# Designing an antibody Fv against a DUF465 protein

The target is a DUF465 domain-containing protein from Sphingomonadales.

Target sequence: MSELGHDLHALFPAQREILHALKLESAHYRFLADRHHELAQQISRIEGGLDAASDDRLEDLKKQRLTLLDEVAEMIADRQDV

Starting Fv, numbered sequentially along each chain: VH: QVELVQSGAEVKKPGESLKISCKGSGYNFARSSIGWVRQAPGKGLEWMGIIYPRYSLIRYSPSFQGQVTISADKSISTAYLQWSSLKASDTAMYYCARRITYGRPGAFGYWGQGTLVTVSS VL: DIALTQPASVSGSPGQSITISCTGTSSDIIRLDLMSWYQQHPGKAPKLMIYEVSKRPSGVSNRFSGSKSGNTASLTISGLQAEDEADYYCSSTVDPLQPGVFGGGTKLTVL

Predicted complex (target, then binder):
């Protein structure tokens, strides 16, 4: 199914062609996209009141998500340096 | 050019505190993970933990969780490794290392010169 | 539970090729496509020789090559030279947010 990375496409709308190429060509990108989706779901459940978590736990999850986004941005930049 | 310069060798007694440093230059310090590695005398390399300075995201290897504190000061491009109470078993060489920019995370291509820490009574 | 196993030592004569293995102790978690190799001479910091299984950083001789098969990554040194005598460590992670794991190290002796 081609839903992997859907939330990343919303975050990088101008680079969707690059993200599509990364999805097809890079196991590392597919790993990052899966991990980002898991983190985004965890954060959403906590903020929506479905799961309990301390403020420190929630902030840690958000830091993890931002760090993964920086990694994706770096992969995008590497392909644009042609 | 990327360079990591560590603070000098330390001789300490058990129970004393210590903070050693790793200053990075030649790159965007905030956007590059720095890892700390221990090597006990005659032993192999062990990852202790990693910090991504931009968001202060810190992760420890399981055996070092609660044993040391990793931190960074972005304003002076410096990472730190700190003990509140040293043990004799903390005697080792300590390296800082920076992730390469031309590959996937998990490879560290730039290393400091090492800081020898000796803890003895 | 995740560990990387290397032979304690290997040896070879000048001009020969040698291979150092690095085998995961659990097949379900270790990302062998993110395997890296480090060379360490006595008293010196480690040097990155191979990343992402088989890629060489700039300045690393093409005598060093990496590969993988199944749960085992391999570092091959061709045209062995005295200066290759050192300790060699494999390292891997599955998660860019984690520090990773080193293998136990392999001492290469050039006879």
């Amino acid at each position: 199914m081609s839903e992997l990375g859907h939330d990343l496409h919303a975050l990088f709308p101008a680079q969707r062609e690059i993200l599509h190429a990364l999805k097809l060509e890079s196991a590392h990108y597919r790993f990052l996209a899966d991990r980002h989706h898991e983190l985004a779901q965890q954060i959403s459940r906590i903020e929506g009141g479905l799961d309990a978590a301390s403020d420190d736990r929630l902030e840690d999850l958000k830091k993890q998500r931002l760090t993964l986004l920086d990694e994706v941005a770096e992969m995008i930049a590497d392909r644009q340096d042609v | 050019q990327v360079e990591l310069v560590q603070s000098g060798a330390e001789v300490k007694k058990p129970g004393e505190s210590l903070k050693i440093s790793c200053k990075g230059s030649g790159y965007n310090f905030a956007r590059s993970s720095i890892g700390w590695v221990r090597q006990a005398p005659g032993k192999g390399l062990e990852w202790m933990g990693i910090i991504y300075p931009r968001y202060s995201l810190i992760r420890y290897s399981p055996s070092f969780q609660g044993q040391v504190t990793i931190s960074a000061d972005k304003s002076i491009s410096t990472a730190y490794l700190q003990w509140s109470s040293l043990k004799a078993s903390d005697t080792a060489m300590y390296y800082c290392a920076r992730r390469i920019t031309y590959g996937r995370p998990g490879a560290f291509g730039y290393w400091g010169q090492g800081t020898l820490v000796t803890v003895s009574s | 539970d995740i560990a990387l196993t290397q032979p304690a030592s290997v040896s070879g004569s000048p001009g020969q090729s040698i291979t150092i293995s690095c085998t995961g102790t659990s097949s379900d978690i270790i990302r062998l496509d993110l395997m890296s190799w480090y060379q360490q001479h006595p008293g010196k910091a480690p040097k990155l020789m191979i990343y992402e299984v088989s890629k060489r950083p700039s300045g690393v001789s093409n005598r060093f090559s990496g590969s993988k098969s199944g749960n085992t990554a391999s570092l091959t040194i061709s045209g062995l030279q005295a200066e290759d005598e050192a300790d060699y460590y494999c390292s891997s992670t599955v998660d860019p947010l984690q520090p990773g794991v080193f293998g136990g190290g392999t001492k290469l002796t050039v006879l």

All structures and binding outcomes here are computational estimates, and none has been measured.

## Heavy-chain Y55N, L57H, T101A; light-chain D33E

Heavy-chain Tyr55 and Leu57 in CDR-H2 together cover target Lys63, Gln64, Leu66, Thr67 and Asp70, while the other two sites make only glancing contact. What happens when all four change?

Prediction: Computed binding goes down. Asn55 and His57 form hydrogen bonds to target Thr67, and Glu33 meets target Ala27, but these probably cannot replace the tyrosine ring's broad packing.

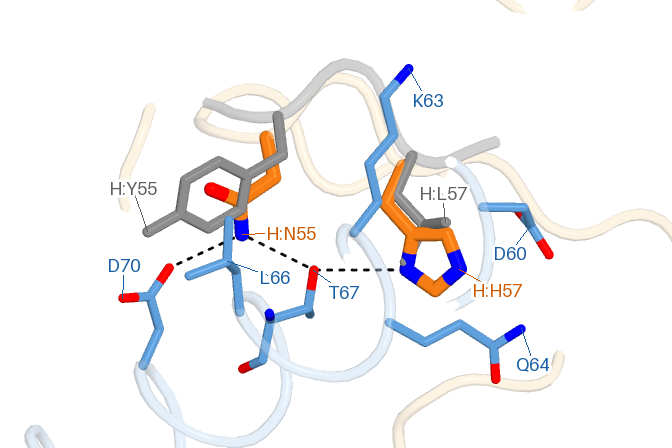
Heavy-chain Y55N and L57H near target Lys63, Thr67 and Asp70, with old side chains gray, new ones orange and target residues blue. Each close-up shows one of several predicted models, with close polar atoms joined by dashes; some don't hold up in repeat predictions, and the text doesn't count them.

## Heavy-chain Y52Q, T101K, P105A; light-chain D95H

Heavy-chain Tyr52 hydrogen-bonds to target Asp70, Thr101 grazes target Asp78, and Pro105 rests on target His28. Light-chain Asp95 pairs with target Arg35. How does replacing them affect the complex?

Prediction: The modelled interaction gets much weaker. No reliable pose emerges, so contacts cannot show which mutation is responsible.

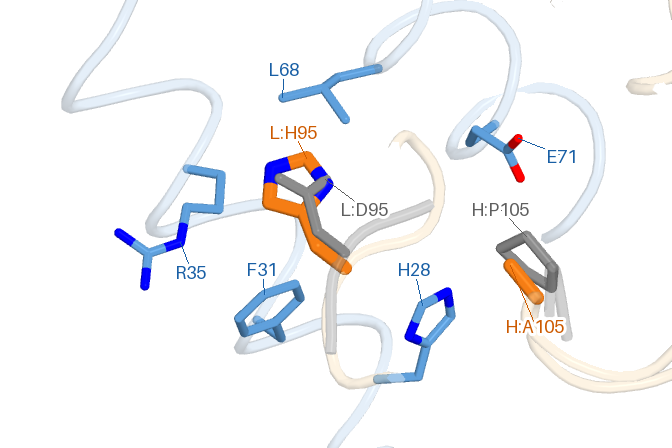
Light-chain D95H and heavy-chain P105A with target His28, Phe31 and Arg35.

## Heavy-chain Y55Q, L57S, R59Y; light-chain R31S

Heavy-chain Tyr55 and Leu57 lie against target Lys63 and Thr67, and Arg59 forms a salt bridge with target Asp60. Light-chain Arg31 brushes target Phe31. What do uncharged polar replacements do?

Prediction: Computed binding is about unchanged, and the starting design remains the incumbent. Gln55 keeps contact with target Leu66 and Asp70, perhaps because it reaches further than asparagine. Losing the Asp60 bridge and heavy-chain Tyr52's hydrogen bond appears tolerable here.

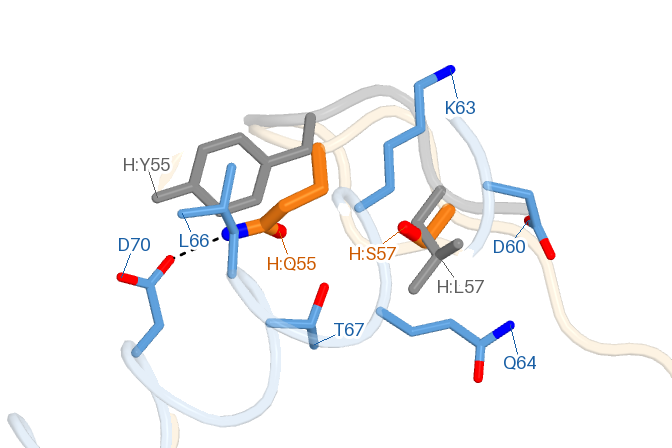
Heavy-chain Y55Q and L57S beside target Lys63, Leu66, Thr67 and Asp70.

## Heavy-chain Y102H; light-chain T93S

Neither heavy-chain Tyr102 in CDR-H3 nor light-chain Thr93 in CDR-L3 holds a lasting target contact. Does making them smaller matter?

Prediction: Computed binding goes up, and both mutations are kept. His102 lightly touches target Glu74 and Asp78, while light-chain Arg31 settles against target Phe31. Histidine may suit that acidic patch, though neither mutation is tested alone.

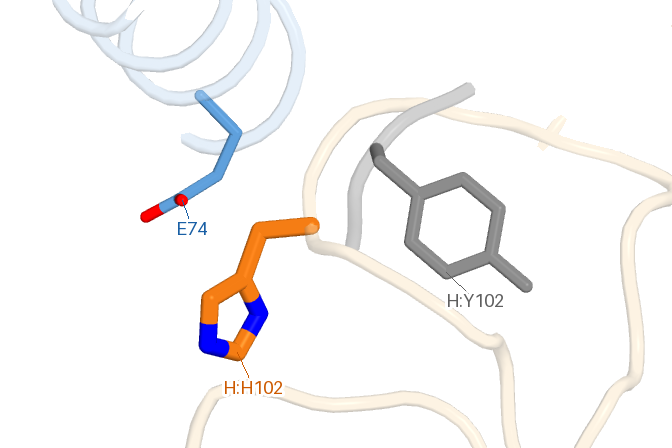
Heavy-chain Y102H near target Glu74, with the old binder overlaid on the new pose.

## Heavy-chain R54S, R59Y

Heavy-chain Arg54 and Arg59 form salt bridges with target Asp70 and Asp60, respectively. What follows from removing both charges?

Prediction: The pair is predicted to destabilize the complex greatly, leaving no dependable pose. Since R59Y was tolerated in an earlier combination, losing Arg54 is the likelier cause.

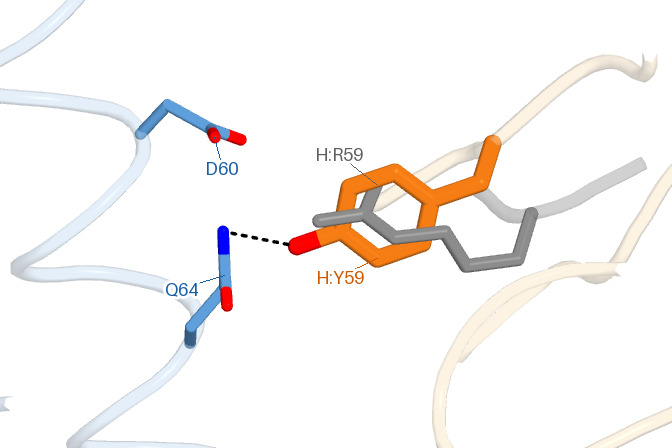
Heavy-chain R59Y with target Asp60 and Gln64.

## Heavy-chain R31K, R54K, S56E; light-chain P96D

Heavy-chain Arg31 and Arg54 both pair with target Asp70, the former also with Glu74. Heavy-chain Ser56 skims target Lys63, and light-chain Pro96 contacts target His28. How do lysines and acids fare here?

Prediction: Computed binding falls sharply. The pose shifts, with Lys54 pairing with target Glu71 and Asp96 hydrogen-bonding around target loop residue Ser26. Conserving the positive charges is apparently insufficient to hold this variant in place.

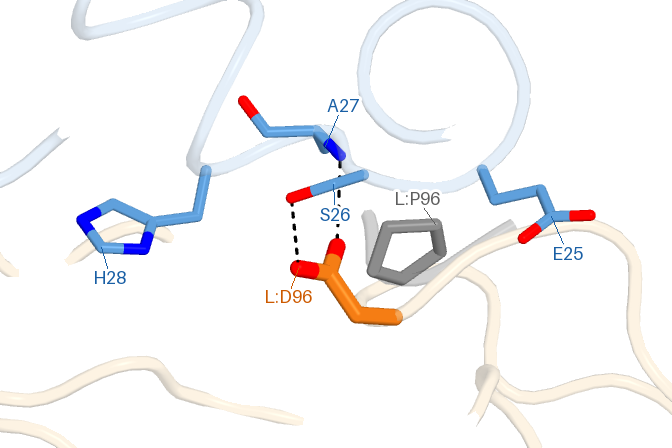
Light-chain P96D near target Glu25, Ser26 and Ala27, with the old binder overlaid on the new pose.

## Heavy-chain R31K, G103P, R104Y; light-chain V94A

Heavy-chain Arg31 bridges to target Asp70 and Glu74, and heavy-chain Arg104 to target Asp78. The other two sites hardly touch the target. What does exchanging these four do?

Prediction: The modelled interaction gets stronger, and all four mutations join the incumbent. Those salt bridges disappear, but heavy-chain Thr101 and Pro105 now pack against target Met75. Proline restricts the backbone and may favor a useful CDR-H3 shape, although its contribution is not isolated.

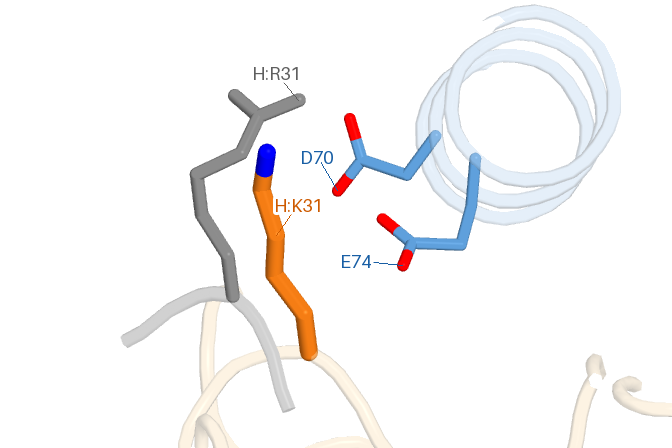
Heavy-chain R31K beside target Asp70 and Glu74.

## Heavy-chain L57N, G106N; light-chain K55Y, L97Q

Heavy-chain Leu57 touches target Gln64, and light-chain Leu97 covers target Gln64, Thr67 and Leu68. Heavy-chain Gly106 grazes target His28, and light-chain Lys55 target Glu25. What comes of introducing three amides and a tyrosine?

Prediction: Computed binding drops steeply. Gln97 retains the leucine's partners, but Asn106 presses on target His28 and CDR-H3 loses its packing against target Met75. A side chain in place of glycine may displace the loop.

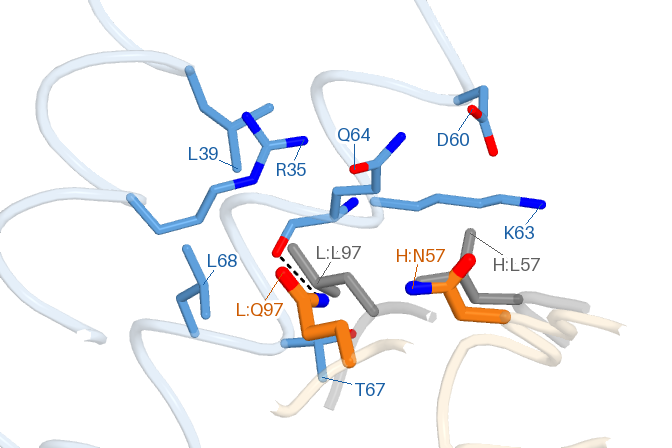
Light-chain L97Q and heavy-chain L57N near target Gln64, Thr67 and Leu68.

## Heavy-chain L57H; light-chain L97E

The same two leucines share target Gln64, with light-chain Leu97 also reaching target Thr67 and Leu68. What if they become histidine and glutamate?

Prediction: The modelled interaction holds about level, so the incumbent stays. His57 contacts target Lys63 and Gln64. Glu97 gains a salt bridge to target Arg35 as light-chain Asp95 loses its own, plausibly an even trade.

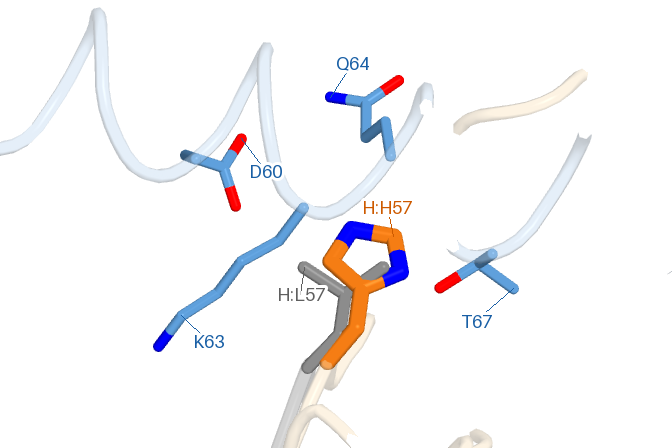
Heavy-chain L57H with target Lys63 and Gln64.

## Heavy-chain Y55N; light-chain L97I

Heavy-chain Tyr55 spans target Lys63, Leu66, Thr67 and Asp70, while light-chain Leu97 sits on the same helix. How do asparagine and isoleucine compare?

Prediction: This variant is predicted to destabilize the complex. Ile97 still contacts target Gln64 and Leu68. Asn55 hydrogen-bonds to target Lys63 and Thr67 but gives up Leu66 and Asp70, probably the costlier change.

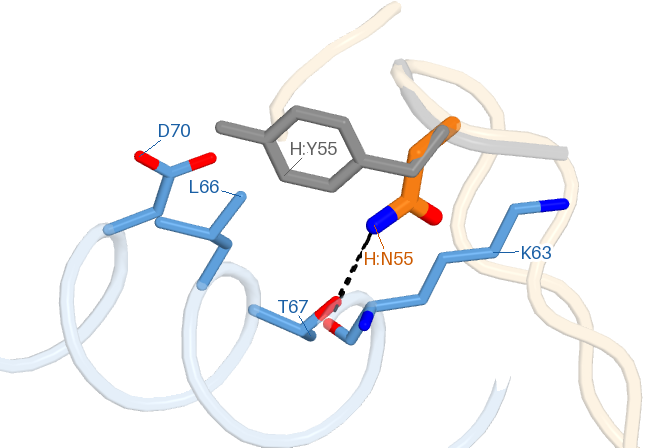
Heavy-chain Y55N beside target Lys63, Leu66, Thr67 and Asp70.

## Heavy-chain Y55N, P105G

Heavy-chain Pro105 lies against target His28 and Met75. What happens when it becomes glycine, while asparagine again replaces the tyrosine covering target Leu66?

Prediction: Computed binding declines. Gly105 makes a backbone hydrogen bond to target His28, but the packing from both rings is gone. Y55N recurs in three losing variants, which implicates it, and glycine may also loosen CDR-H3.

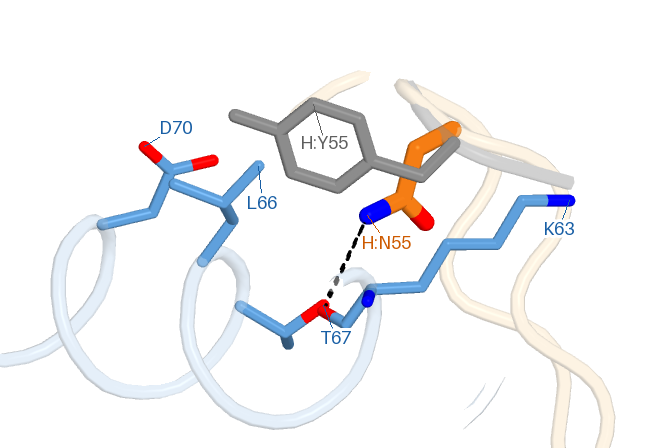
Heavy-chain Y55N with target Lys63, Leu66 and Thr67.

## Heavy-chain I100T; light-chain M35V

Heavy-chain Ile100 in CDR-H3 and light-chain Met35 in CDR-L1 have no consistent target partners. What effect do smaller, beta-branched residues have?

Prediction: Together they are predicted to stabilize the complex, and both carry forward. Neither engages the target, yet heavy-chain Leu57 gains contact with target Thr67, heavy-chain Arg59 with target Gln64, and light-chain Pro96 with target Phe31. Other contacts vanish, so the cause is unclear, though the loops may settle differently.

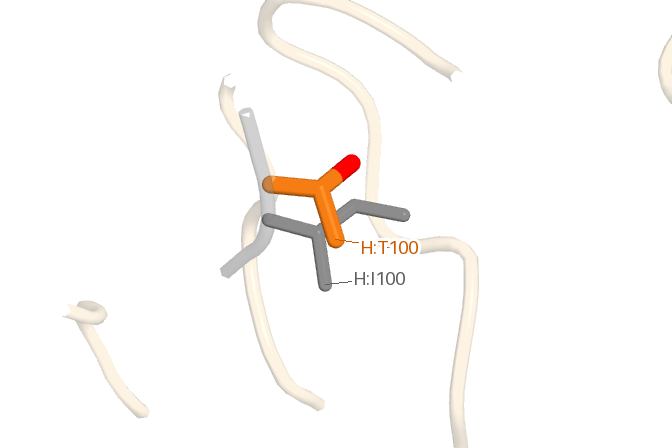
Heavy-chain I100T, with no target residue close enough to draw.

## Heavy-chain Y52F, G106L; light-chain L34N, P96S

Heavy-chain Tyr52 hydrogen-bonds to target Asp70, and Gly106 skims target His28. Light-chain Leu34 covers target Ala27, His28 and Phe31, while light-chain Pro96 nestles among target Phe31, Leu32, Arg35 and Leu68. What does redistributing polarity across these sites do?

Prediction: The modelled interaction becomes far weaker. Phe52 cannot make the hydrogen bond, Leu106 meets target His28, Asn34 disengages, and Ser96 bonds to target Glu71. Lost nonpolar packing around target Phe31 probably contributes.

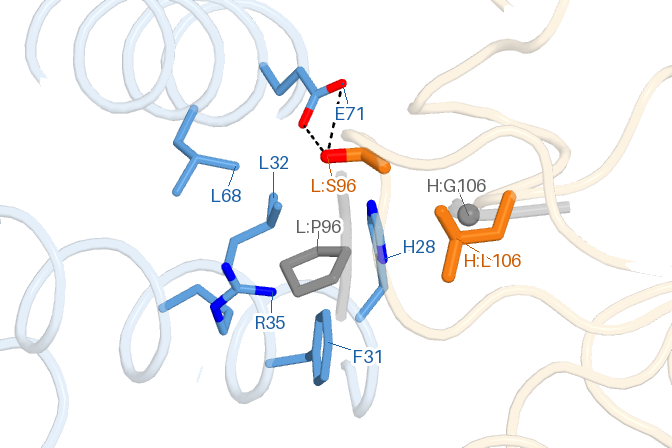
Light-chain P96S and heavy-chain G106L near target His28, Phe31 and Glu71.

## Heavy-chain S33K; light-chain P96Y

Heavy-chain Ser33 only just reaches target Glu71, and light-chain Pro96 occupies the patch around target Phe31. How do larger side chains fare?

Prediction: Computed binding goes down. Lys33 forms a salt bridge and Tyr96 a hydrogen bond with target Glu71, but light-chain Asp95 loses target Arg35 and light-chain Leu97 loses target Thr67. The added bulk may disturb CDR-L3.

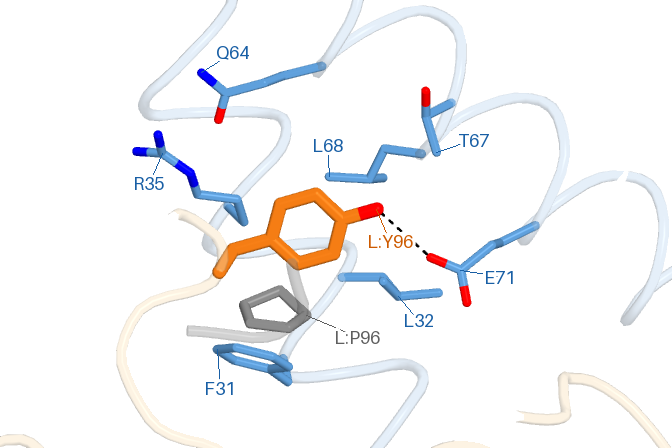
Light-chain P96Y among target Phe31, Leu32, Arg35, Leu68 and Glu71.

## Heavy-chain R59H, R99T, T101F, G106L

In the heavy chain, Arg59 pairs with target Asp60, Arg99 and Thr101 adjoin target Glu71, and Gly106 brushes target His28. What if both arginines go and the other two grow?

Prediction: A large destabilization is predicted. Phe101 meets target Glu74 and Leu106 meets target His28 and Phe31, while the Asp60 bridge disappears and heavy-chain Pro105 leaves target Met75. Crowding in CDR-H3 may compound the loss of charge.

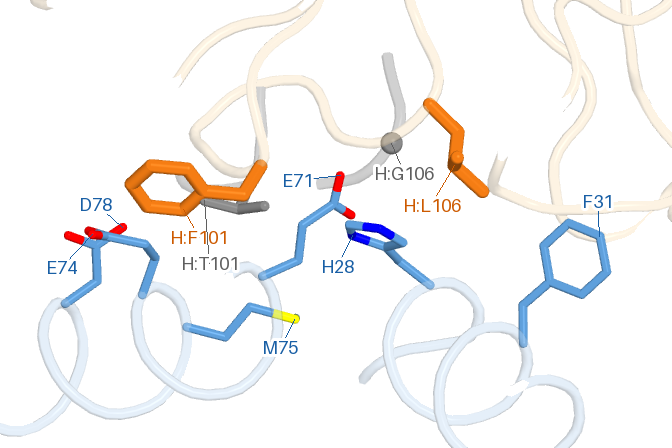
Heavy-chain T101F and G106L with target His28, Phe31, Glu71 and Glu74.

## Heavy-chain L57V, T101K

Heavy-chain Leu57 contacts target Gln64 and Thr67, and heavy-chain Thr101 rests on target Glu71. What results from shortening the first and making the second positive?

Prediction: Computed binding goes far down. Val57 shifts to target Lys63, and Lys101 lies along target Glu71 and Glu74 without a salt bridge. Shielding an unpaired charge from water could be costly, but the contacts do not clearly explain so large a drop.

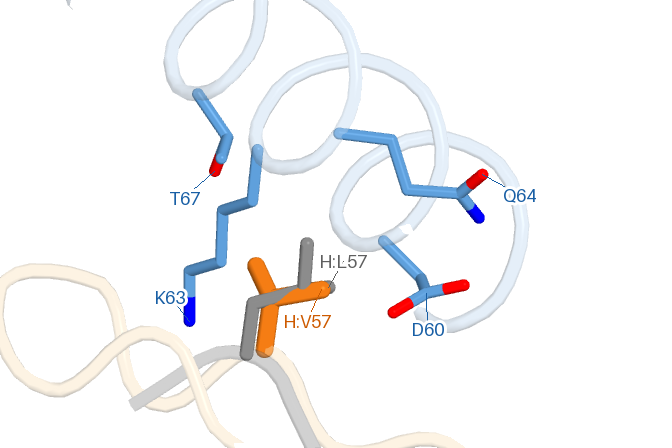
Heavy-chain L57V near target Lys63, Gln64 and Thr67.

## Heavy-chain T101S, G106N

Heavy-chain Thr101 leans on target Glu71, while Gly106 scarcely touches target His28. What if one loses a methyl group and the other gains an amide?

Prediction: The modelled interaction gets weaker. Ser101 keeps its partner, Asn106 packs against target His28, and light-chain Glu52 loses packing with target Ser26. This again suggests little room at position 106.

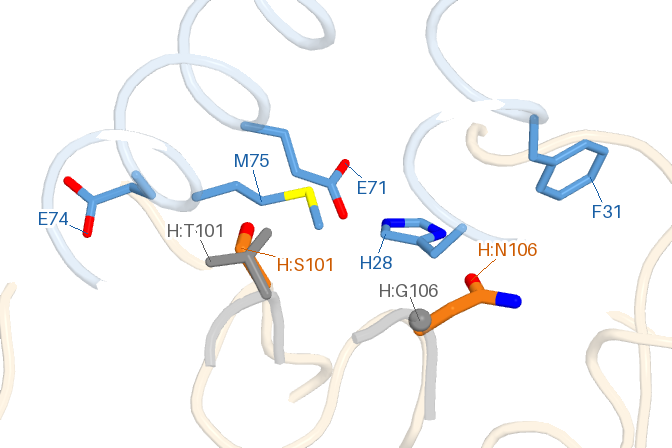
Heavy-chain T101S and G106N beside target His28 and Glu71.

## The resulting design

The best design carries heavy-chain R31K, I100T, Y102H, G103P and R104Y with light-chain M35V, T93S and V94A. Its computed binding is far stronger than the starting design's.

Final Fv: VH: QVELVQSGAEVKKPGESLKISCKGSGYNFAKSSIGWVRQAPGKGLEWMGIIYPRYSLIRYSPSFQGQVTISADKSISTAYLQWSSLKASDTAMYYCARRTTHPYPGAFGYWGQGTLVTVSS VL: DIALTQPASVSGSPGQSITISCTGTSSDIIRLDLVSWYQQHPGKAPKLMIYEVSKRPSGVSNRFSGSKSGNTASLTISGLQAEDEADYYCSSSADPLQPGVFGGGTKLTVL

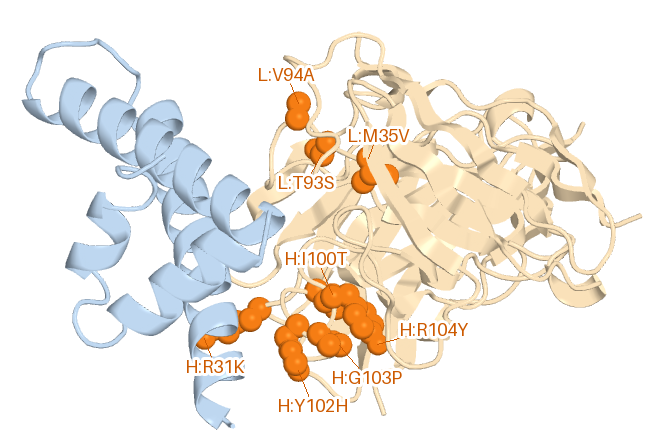
The final complex, with the target pale blue, the binder pale orange and mutated side chains as orange spheres.

## What this target wants from a binder

The predictions favor aromatic and positive side chains around target Asp70, supplied by heavy-chain Tyr52, Arg54 and Tyr55. Position 55 seems to need enough reach to cover target Leu66 while hydrogen-bonding to Asp70. Heavy-chain positions 57 and 59 appear more forgiving.

Around target Phe31, they favor nonpolar light-chain Leu34 and Pro96, with an acid nearby for target Arg35. In CDR-H3, they favor compact heavy-chain Thr101, Pro105 and Gly106 facing target Glu71, Met75 and His28.

The modelled results argue against replacing heavy-chain Arg54 or Thr101, putting asparagine at heavy-chain 55, enlarging heavy-chain Gly106, or trading close packing for extra hydrogen bonds. The predicted gains come from groups of mutations, mostly at loop positions with little direct contact, that leave these central residues in place.